# Shaping a minibinder against a bacterial SMP-30/Gluconolactonase/LRE-like protein

A phenylalanine projects from a strand of the target, and side chains from two binder helices gather around its ring. The target is a bacterial SMP-30/Gluconolactonase/LRE-like region domain-containing protein, and its partner is a 66-residue, four-helix minibinder. All structures and binding effects described here are computed, not measured.

Target sequence: MAFDMNGNLYITDTAIGGDRLIPRAYQYPGLIRIEHSSIDNISEDGISFTFIPGVPNGIDFWEKEDAMVLVTMGGNDKPGGTAIYKLPIELFPMKTVPAPLFNDVGRADGIAFSPKGTIITSRFSGDLLAIPINGQPRSLILEPFKAPADHRLLTLEDGSSILAVPEQDRTDPKPWNQNVKIIKIPKKF

Starting binder: GFSIYDKLADDDKTVEEIADEALEVMLKYNPYADPEQLKKEALEFFSYAKEKLGDEEFREEIERYN

Structure prediction before any mutation:
């Protein structure tokens, strides 16, 4: 989930299971928006829903672009396949969902943004996909992730960044398999 | 509770019936959406998803979030 600059809350609904915070009536694939005034005492009047075809997953707020960015985990040759959507905040409640910013990105989870505006997403294939503003998507092959989740990016003083990627091996009951990997992202991204 | 993918797998309702039910909820919580465009997109995705429920890789992905 992510917040915009006005404190409104955005939650992707994958439609695989009920949202624990939202009534089960919202079990369709898409994006739930909760107005800031309704967060502490949720009211149906402050809740809106935007249909996003596919399996919506990772979402984050891109402050520089004033937009929500999310990934979908559908197949590669399908309506609502694997994609990245950029959803400008000013368009909510969304009358028409923009075309995906990128298609066929693979099955992705987390979303982060470098200072240069590179989109960085962790994929279930175990790599990072880096998508520069003016360049082509590039796989950064690093240590394989086990069930990567939402990640966070911190930019260092030398212009490079570190990415904290939570991961969980659900096949291993040991608590220490619920780790955070720290990955250095070169400043050219 | 059951997801939209469970409804599609059940065969109790057609894809169009399921899309019409979804559209009613979607328009309640997004009255600004274009109903014709929204129905077209829902039918396309739900038809695709129903076809792909026989695909083991797709089913495994959906089940991981349960």
């Amino acid at each position: 989930m992510a917040f915009d600059m006005n404190g409104n809350l955005y939650i992707t609904d994958t439609a695989i299971g009920g949202d624990r915070l939202i009534p089960r009536a919202y079990q369709y694939p898409g994006l739930i928006r909760i107005e800031h005034s309704s967060i502490d005492n949720i009211s149906e009047d402050g809740i809106s829903f935007t249909f996003i075809p596919g399996v919506p997953n990772g979402i984050d707020f891109w402050e520089k672009e004033d937009a929500m960015v999310l990934v979908t985990m559908g197949g590669n040759d399908k309506p609502g396949g694997t994609a990245i959507y950029k959803l400008p905040i000013e368009l909510f409640p969304m009358k028409t969902v923009p075309a995906p910013l990128f298609n066929d990105v693979g099955r992705a989870d987390g979303i982060a943004f470098s200072p240069k505006g590179t989109i960085i997403t962790s994929r279930f294939s175990g790599d990072l996909l880096a998508i520069p503003i003016n360049g082509q998507p590039r796989s950064l092959i690093l240590e394989p992730f086990k069930a990567p989740a939402d990640h966070r990016l911190l930019t260092l003083e030398d212009g490079s960044s570190i990415l904290a990627v939570p991961e969980q091996d659900r096949t291993d009951p040991k608590p220490w398999n619920q780790n955070v990997k720290i990955i250095k992202i070169p400043k050219k991204f | 509770g059951f997801s939209i993918y469970d409804k599609l797998a059940d065969d109790d309702k057609t894809v169009e019936e399921i899309a019409d039910e979804a559209l009613e909820v979607m328009l309640k919580y997004n009255p600004y959406a274009d109903p014709e465009q929204l129905k077209k997109e829902a039918l396309e995705f739900f038809s695709y998803a129903k076809e792909k429920l026989g695909d083991e890789e797709f089913r495994e992905e959906i089940e991981r979030y349960n």

The phenylalanine is target Phe51, met by binder Met26, Leu38, Glu41, Ala42 and Phe45. Target Tyr28 lies against binder helices 1 and 2, while target Ile16 meets the binder's N-terminal loop and helix 4. Each mutant is made from, and compared with, the working design, the best sequence so far.

## Isoleucine in place of Ser3

The sequence containing isoleucine in place of Ser3 is predicted to bind more loosely. This binder loop serine rests against target Ile16. A larger hydrophobic side chain might seem a good match, but the mutant cannot be placed reliably on the target, perhaps because there is too little room. Ser3 stays.

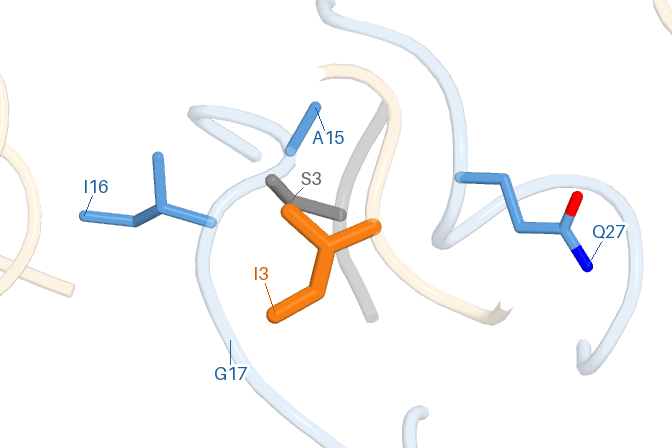
Isoleucine in place of binder Ser3 near target Ala15, Ile16, Gly17 and Gln27, with the old side chain gray, the new one orange and target residues blue. Each close-up shows one of several predicted models, with close polar atoms joined by dashes; the text counts only contacts that most of the models share.

## Lysine in place of Glu41

The model suggests that lysine in place of Glu41 leaves affinity about where it was. Both side chains lie against target Phe51 from helix 3, so their methylene groups probably matter more than their opposite charges. Binder Arg64 gains a contact with target Phe124 to no evident benefit, and the change is not kept.

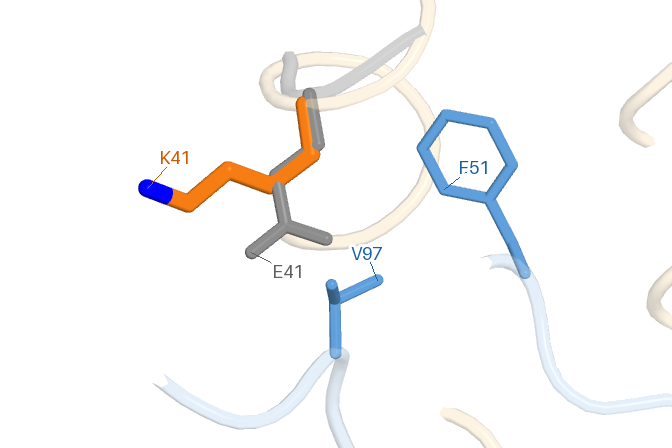
Lysine in place of binder Glu41, with target Phe51 and Val97.

## Aspartate in place of Tyr32

The mutant with aspartate in place of Tyr32 is expected to bind less avidly than the working design. The tyrosine reaches from a binder loop to target Pro93 and Lys95. Aspartate may be too short to reach either, although the mutant's position is too uncertain to confirm this. The change is dropped.

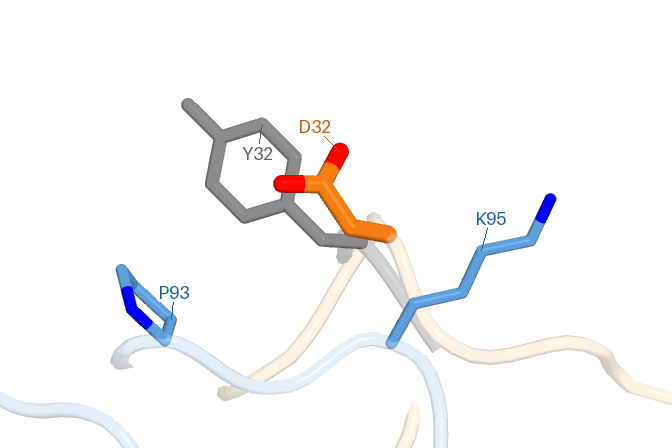
Aspartate in place of binder Tyr32, with target Pro93 and Lys95.

## Arginine in place of Glu41, aspartate in place of Phe45

For arginine in place of Glu41 and aspartate in place of Phe45, the prediction is a large decrease in binding. Both original residues touch target Phe51, and binder Phe45 also covers target Pro29, Pro53 and Gly54. No dependable complex emerges. Burying a carboxylate on this nonpolar patch is a likely cost, but neither change is tested alone, and neither is kept.

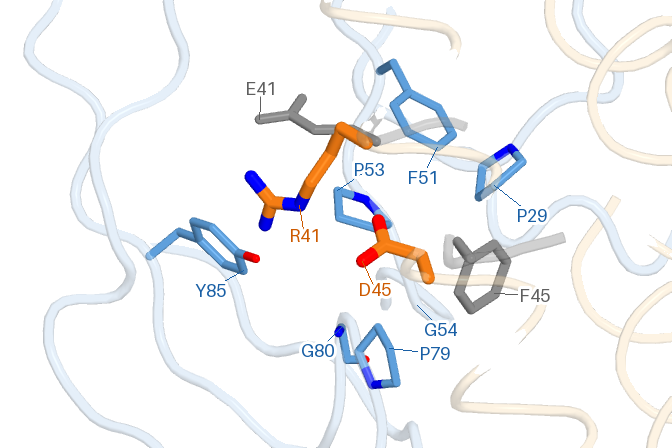
Arginine and aspartate in place of binder Glu41 and Phe45, with target Pro29, Phe51, Pro53 and Gly54.

## Asparagine in place of Ile4, phenylalanine in place of Tyr32, valine in place of Tyr65

The binder receives asparagine in place of Ile4, phenylalanine in place of Tyr32 and valine in place of Tyr65. Predicted binding declines. In the working design, Ile4 touches target Tyr28, Tyr32 meets target Pro93 and Lys95, and Tyr65 lies on target Ile16 and Met73 while hydrogen bonding to target Asn57. Lost packing is plausible, but the mutant's placement is unclear and the effects cannot be separated. All three are discarded.

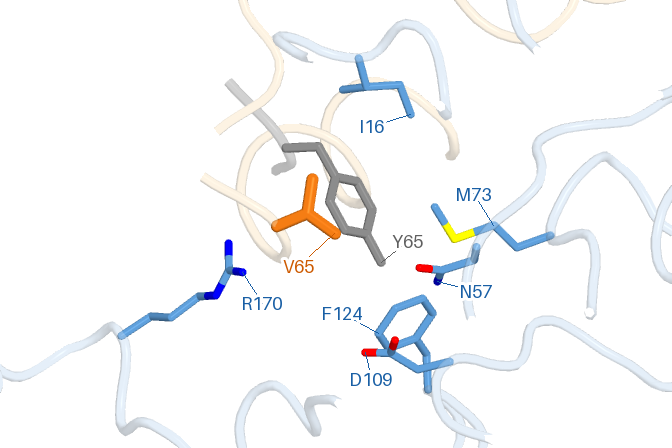
Valine in place of binder Tyr65, with target Ile16, Asn57 and Met73.

## Histidine in place of Tyr5

Modeling suggests that histidine in place of Tyr5 greatly loosens binding. This helix 1 tyrosine sits against target Ala15, and the mutant finds no convincing fit. The smaller, more polar imidazole may fail to fill the space beside that target loop. Tyr5 stays.

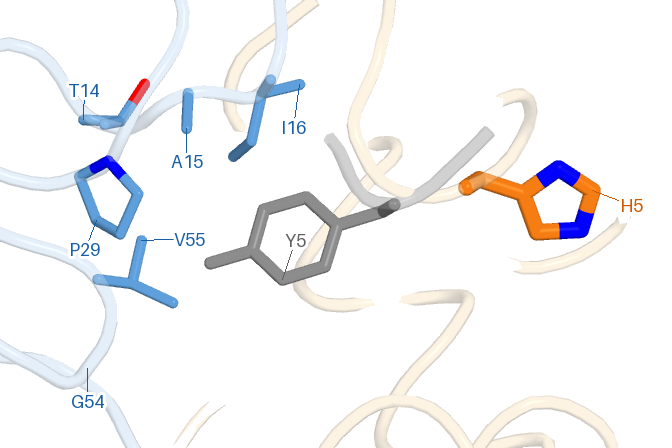
Histidine in place of binder Tyr5, with target Ala15, Ile16 and Gly54.

## Methionine in place of Leu38, valine in place of Ile62

The sequence containing methionine in place of Leu38 and valine in place of Ile62 is predicted to bind more loosely. Binder Leu38 touches target Phe51, and binder Ile62 touches target Ile16; the mutant's contacts are uncertain. Both replacements remain hydrophobic, which suggests that shape matters at one or both sites. Neither is kept.

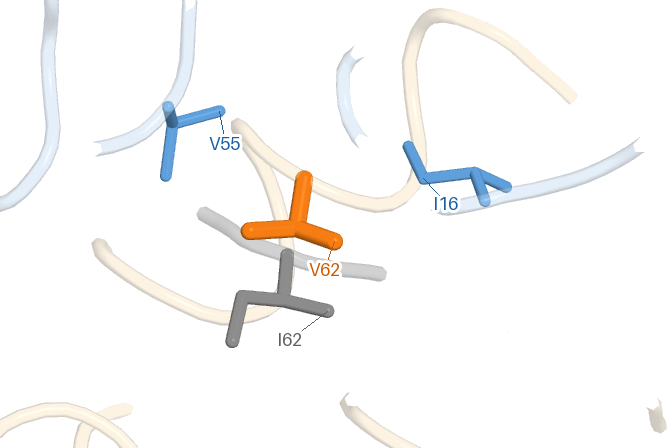
Valine in place of binder Ile62, with target Ile16 and Val55.

## Leucine in place of Ala22

The model suggests that leucine in place of Ala22 leaves affinity far lower than before. The alanine's methyl group meets target Tyr28 from helix 2. When so short a side chain already makes contact, a larger one is liable to push the partners apart, which may explain why no reliable complex is found. Ala22 stays.

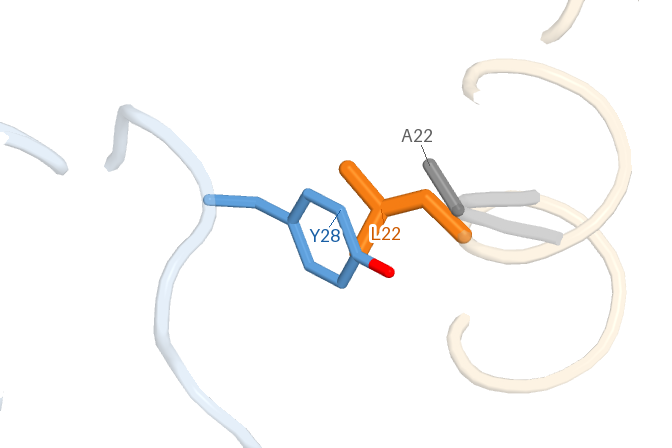
Leucine in place of binder Ala22, with target Tyr28.

## Arginine in place of Asn66

The mutant with arginine in place of Asn66 is expected to bind more avidly than the working design. The binder's C-terminal asparagine only grazes target Ile16 and Gly17. Arginine lies against Ile16 and hydrogen bonds to its backbone, contacts that suit a long chain with a polar tip. These apparently outweigh a lost salt bridge between binder Glu57 and target Arg107. Arg66 enters the working design.

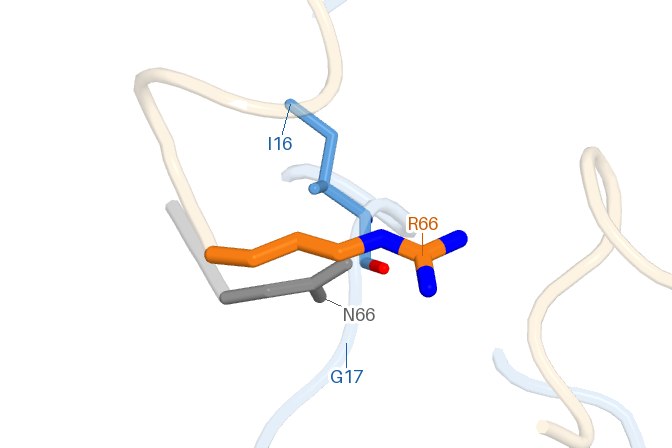
Arginine in place of binder Asn66, with target Ile16 and Gly17.

## Glutamine in place of Glu21, glycine in place of Ala33, leucine in place of Glu44

With glutamine in place of Glu21, glycine in place of Ala33 and leucine in place of the binder's Glu44, computed binding shows a large decrease. The first two original residues only brush target Tyr28 and Lys95, respectively, while the third rests on target Pro79. These modest contacts do not explain the loss, and the mutant has no trustworthy placement. None of the changes is kept.

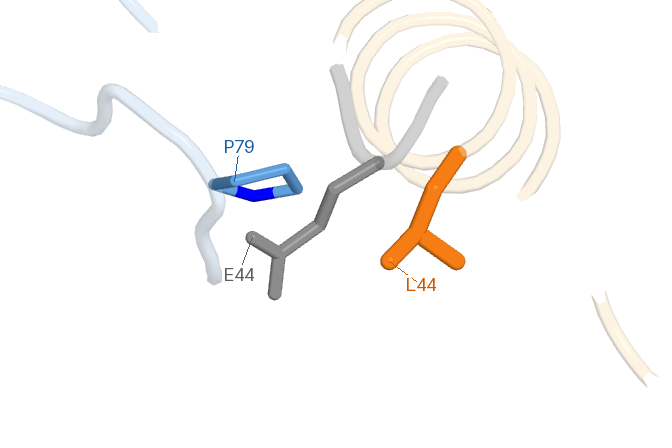
Leucine in place of binder Glu44, with target Pro79.

## Valine in place of Ile62

A single change is made to the binder: valine in place of Ile62. The predicted outcome is a decline in binding. Isoleucine reaches target Ile16 from helix 4, whereas valine, one carbon smaller, scarcely does. Binder Arg66 also loses its hydrogen bond to the Ile16 backbone, suggesting that the two contacts support each other. Ile62 stays.

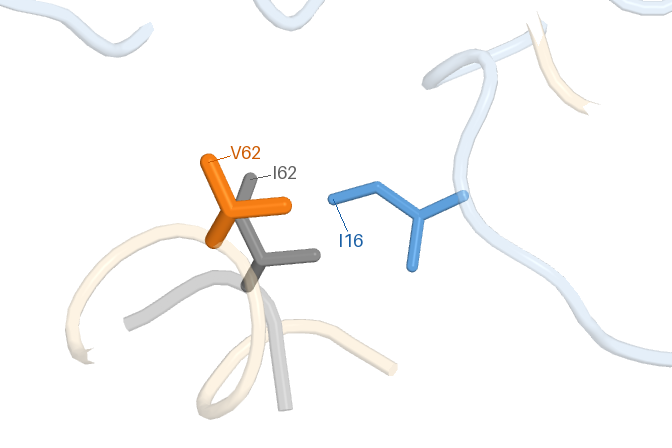
Valine in place of binder Ile62, with target Ile16.

## Threonine in place of Ala22, tyrosine in place of Phe45, leucine in place of Phe46

Modeling suggests that threonine in place of Ala22, tyrosine in place of Phe45 and leucine in place of Phe46 together loosen binding sharply. Binder Ala22 and Phe46 both touch target Tyr28, while Phe45 covers the patch around target Pro53. The mutant cannot be positioned with confidence. Disturbed packing around Tyr28 would fit the result with leucine at binder position 22, but no single change can be blamed. The working design stands.

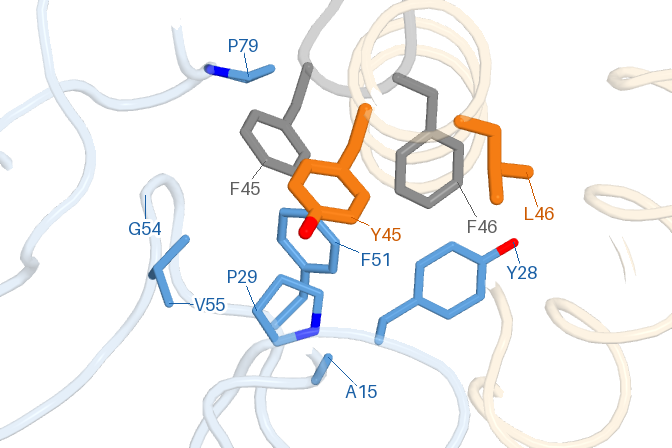
Tyrosine and leucine in place of binder Phe45 and Phe46, with target Tyr28, Pro29, Phe51 and Gly54.

## Leucine in place of Ile62

The sequence containing leucine in place of Ile62 is predicted to bind more loosely. Leucine still touches target Ile16, but binder Arg66 loses its hydrogen bond there, and binder Ala42 parts from target Phe51. With side-chain size unchanged, the different branching may alter how the binder sits. Ile62 is retained.

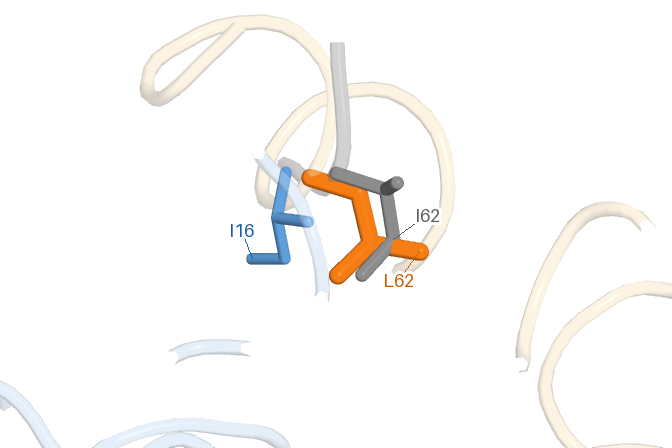
Leucine in place of binder Ile62, with target Ile16.

## Leucine in place of Phe45

The model suggests that leucine in place of Phe45 leaves affinity much lower than before. The binder's ring spans target Pro29, Phe51, Pro53, Gly54 and Pro79, and without it no clear binding arrangement appears. Flat aromatic faces stack well against prolines, so hydrophobicity alone is probably insufficient here. The change is dropped.

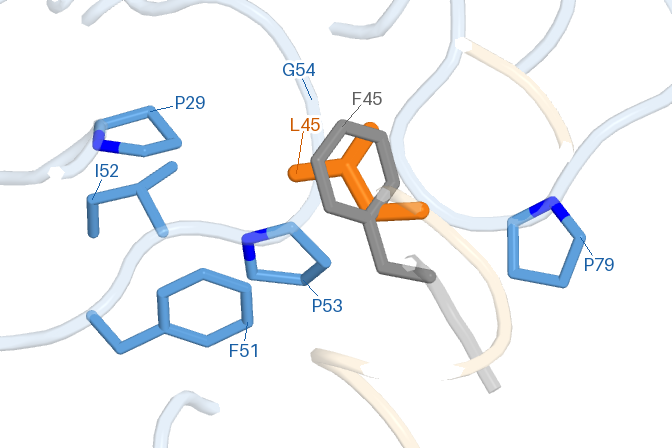
Leucine in place of binder Phe45, with target Pro29, Phe51, Pro53, Gly54 and Pro79.

## Glutamate in place of Tyr32, tyrosine in place of Phe45

The mutant with glutamate in place of Tyr32 and tyrosine in place of Phe45 is expected to bind more avidly than the working design. Binder Tyr45 keeps a ring against target Pro29, Phe51, Pro53 and Gly54 and adds a hydrogen bond to the Gly54 backbone, although helix 3 loses contact with target Asp77 and Pro79. Binder position 32 trades target Pro93 for Lys95, which glutamate may reach more easily than aspartate could.

The new hydrogen bond is a plausible contributor, but the credit belongs to the pair, and both are carried forward. Tyr45 also appears in an earlier, rejected mutant: a poor combination does not rule out each of its members.

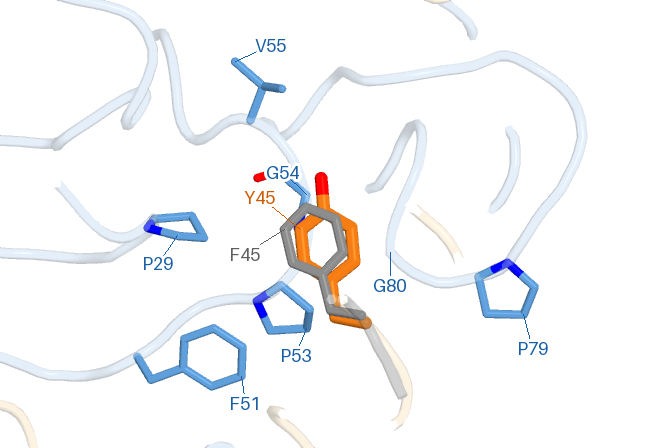
Tyrosine in place of binder Phe45, with target Pro29, Phe51, Pro53 and Gly54.

## Tyrosine in place of Leu38, glutamine in place of Glu41, valine in place of Ala42

For tyrosine in place of Leu38, glutamine in place of Glu41 and valine in place of Ala42, the prediction is an increase in binding. All three helix 3 positions still touch target Phe51. Binder Tyr38 also reaches target Thr96 and Val97 and hydrogen bonds to the backbone of target Met94, while Gln41 meets target Val97.

Nearby, binder Asn30 and Asp34 gain hydrogen bonds to the backbones of target Phe49 and Lys95, respectively, and binder Gln37 meets target Thr96. This broader hold seems to outweigh several losses, including a salt bridge from binder Lys52 to target Asp77. The three changes are kept as a group.

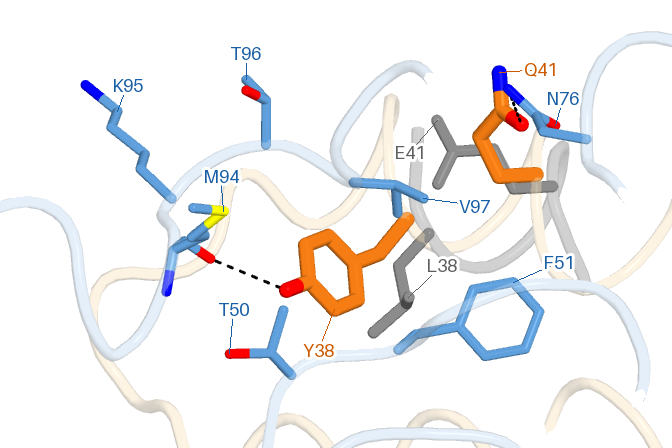
Tyrosine and glutamine in place of binder Leu38 and Glu41, with target Phe51, Met94, Thr96 and Val97.

## Tryptophan in place of Ile4 and Arg66

The binder receives tryptophan in place of both Ile4 and Arg66. Predicted binding declines. Trp4 keeps target Tyr28 and adds Pro29, but lacks the backbone hydrogen bond between Ile4 and target Gln27. Trp66 touches target Thr14 as well as Ile16. Meanwhile, binder Tyr5 loses its packing against target Ala15 and Ile16 and its hydrogen bond to the target Gly54 backbone. One or both bulky rings may displace it, and neither is kept.

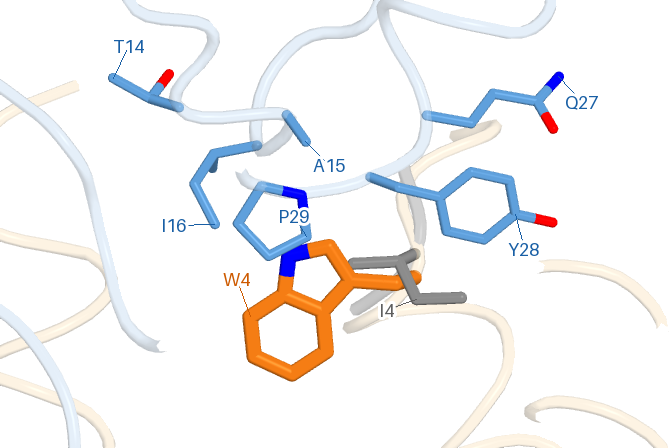
Tryptophan in place of binder Ile4, with target Gln27, Tyr28 and Pro29.

## The resulting design and what the target favors

The best design carries Glu32, Tyr38, Gln41, Val42, Tyr45 and Arg66. Its interface is modeled with confidence, and its predicted binding is far better than that of the starting binder.

Final binder: GFSIYDKLADDDKTVEEIADEALEVMLKYNPEADPEQYKKQVLEYFSYAKEKLGDEEFREEIERYR

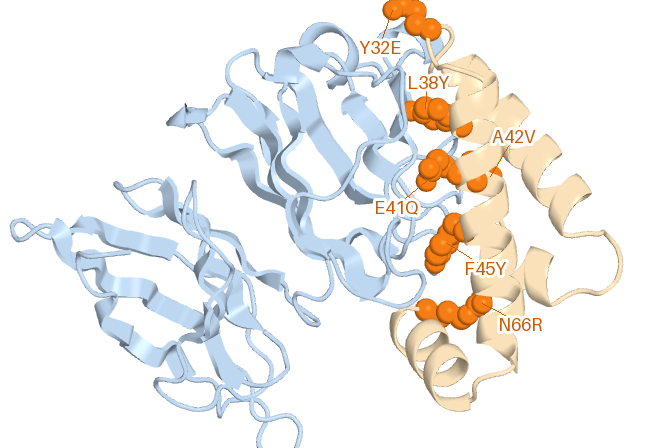
The whole final complex, with the target pale blue, the binder pale orange and side chains that differ from the start as orange spheres.

The predictions favor a binder that surrounds target Phe51 and hydrogen bonds to nearby backbone. Binder position 45 calls for an aromatic ring, with tyrosine able to bond to target Gly54. Binder Met26, Tyr38, Gln41 and Val42 complete the cluster, with Tyr38 and Gln41 extending it to the target loop from Met94 to Val97. Binder Lys28, Tyr29 and Asn30 engage the target between Glu44 and Phe49, though no mutant tests them.

Around target Ala15 and Ile16, the favored binder residues are a small serine at 3, tyrosine at 5, isoleucine at 62 and a long arginine at 66, alongside Tyr65. Arg66 still touches Ile16 in the final complex, although its hydrogen bond is no longer seen. Target Tyr28 is met by binder Ile4, Val25, Met26 and a small Ala22.

The predictions argue against added bulk at binder positions 3 and 22, histidine at 5, aspartate at 32, a nonaromatic residue at 45 and paired tryptophans at 4 and 66. At position 62, even valine and leucine are predicted to weaken binding.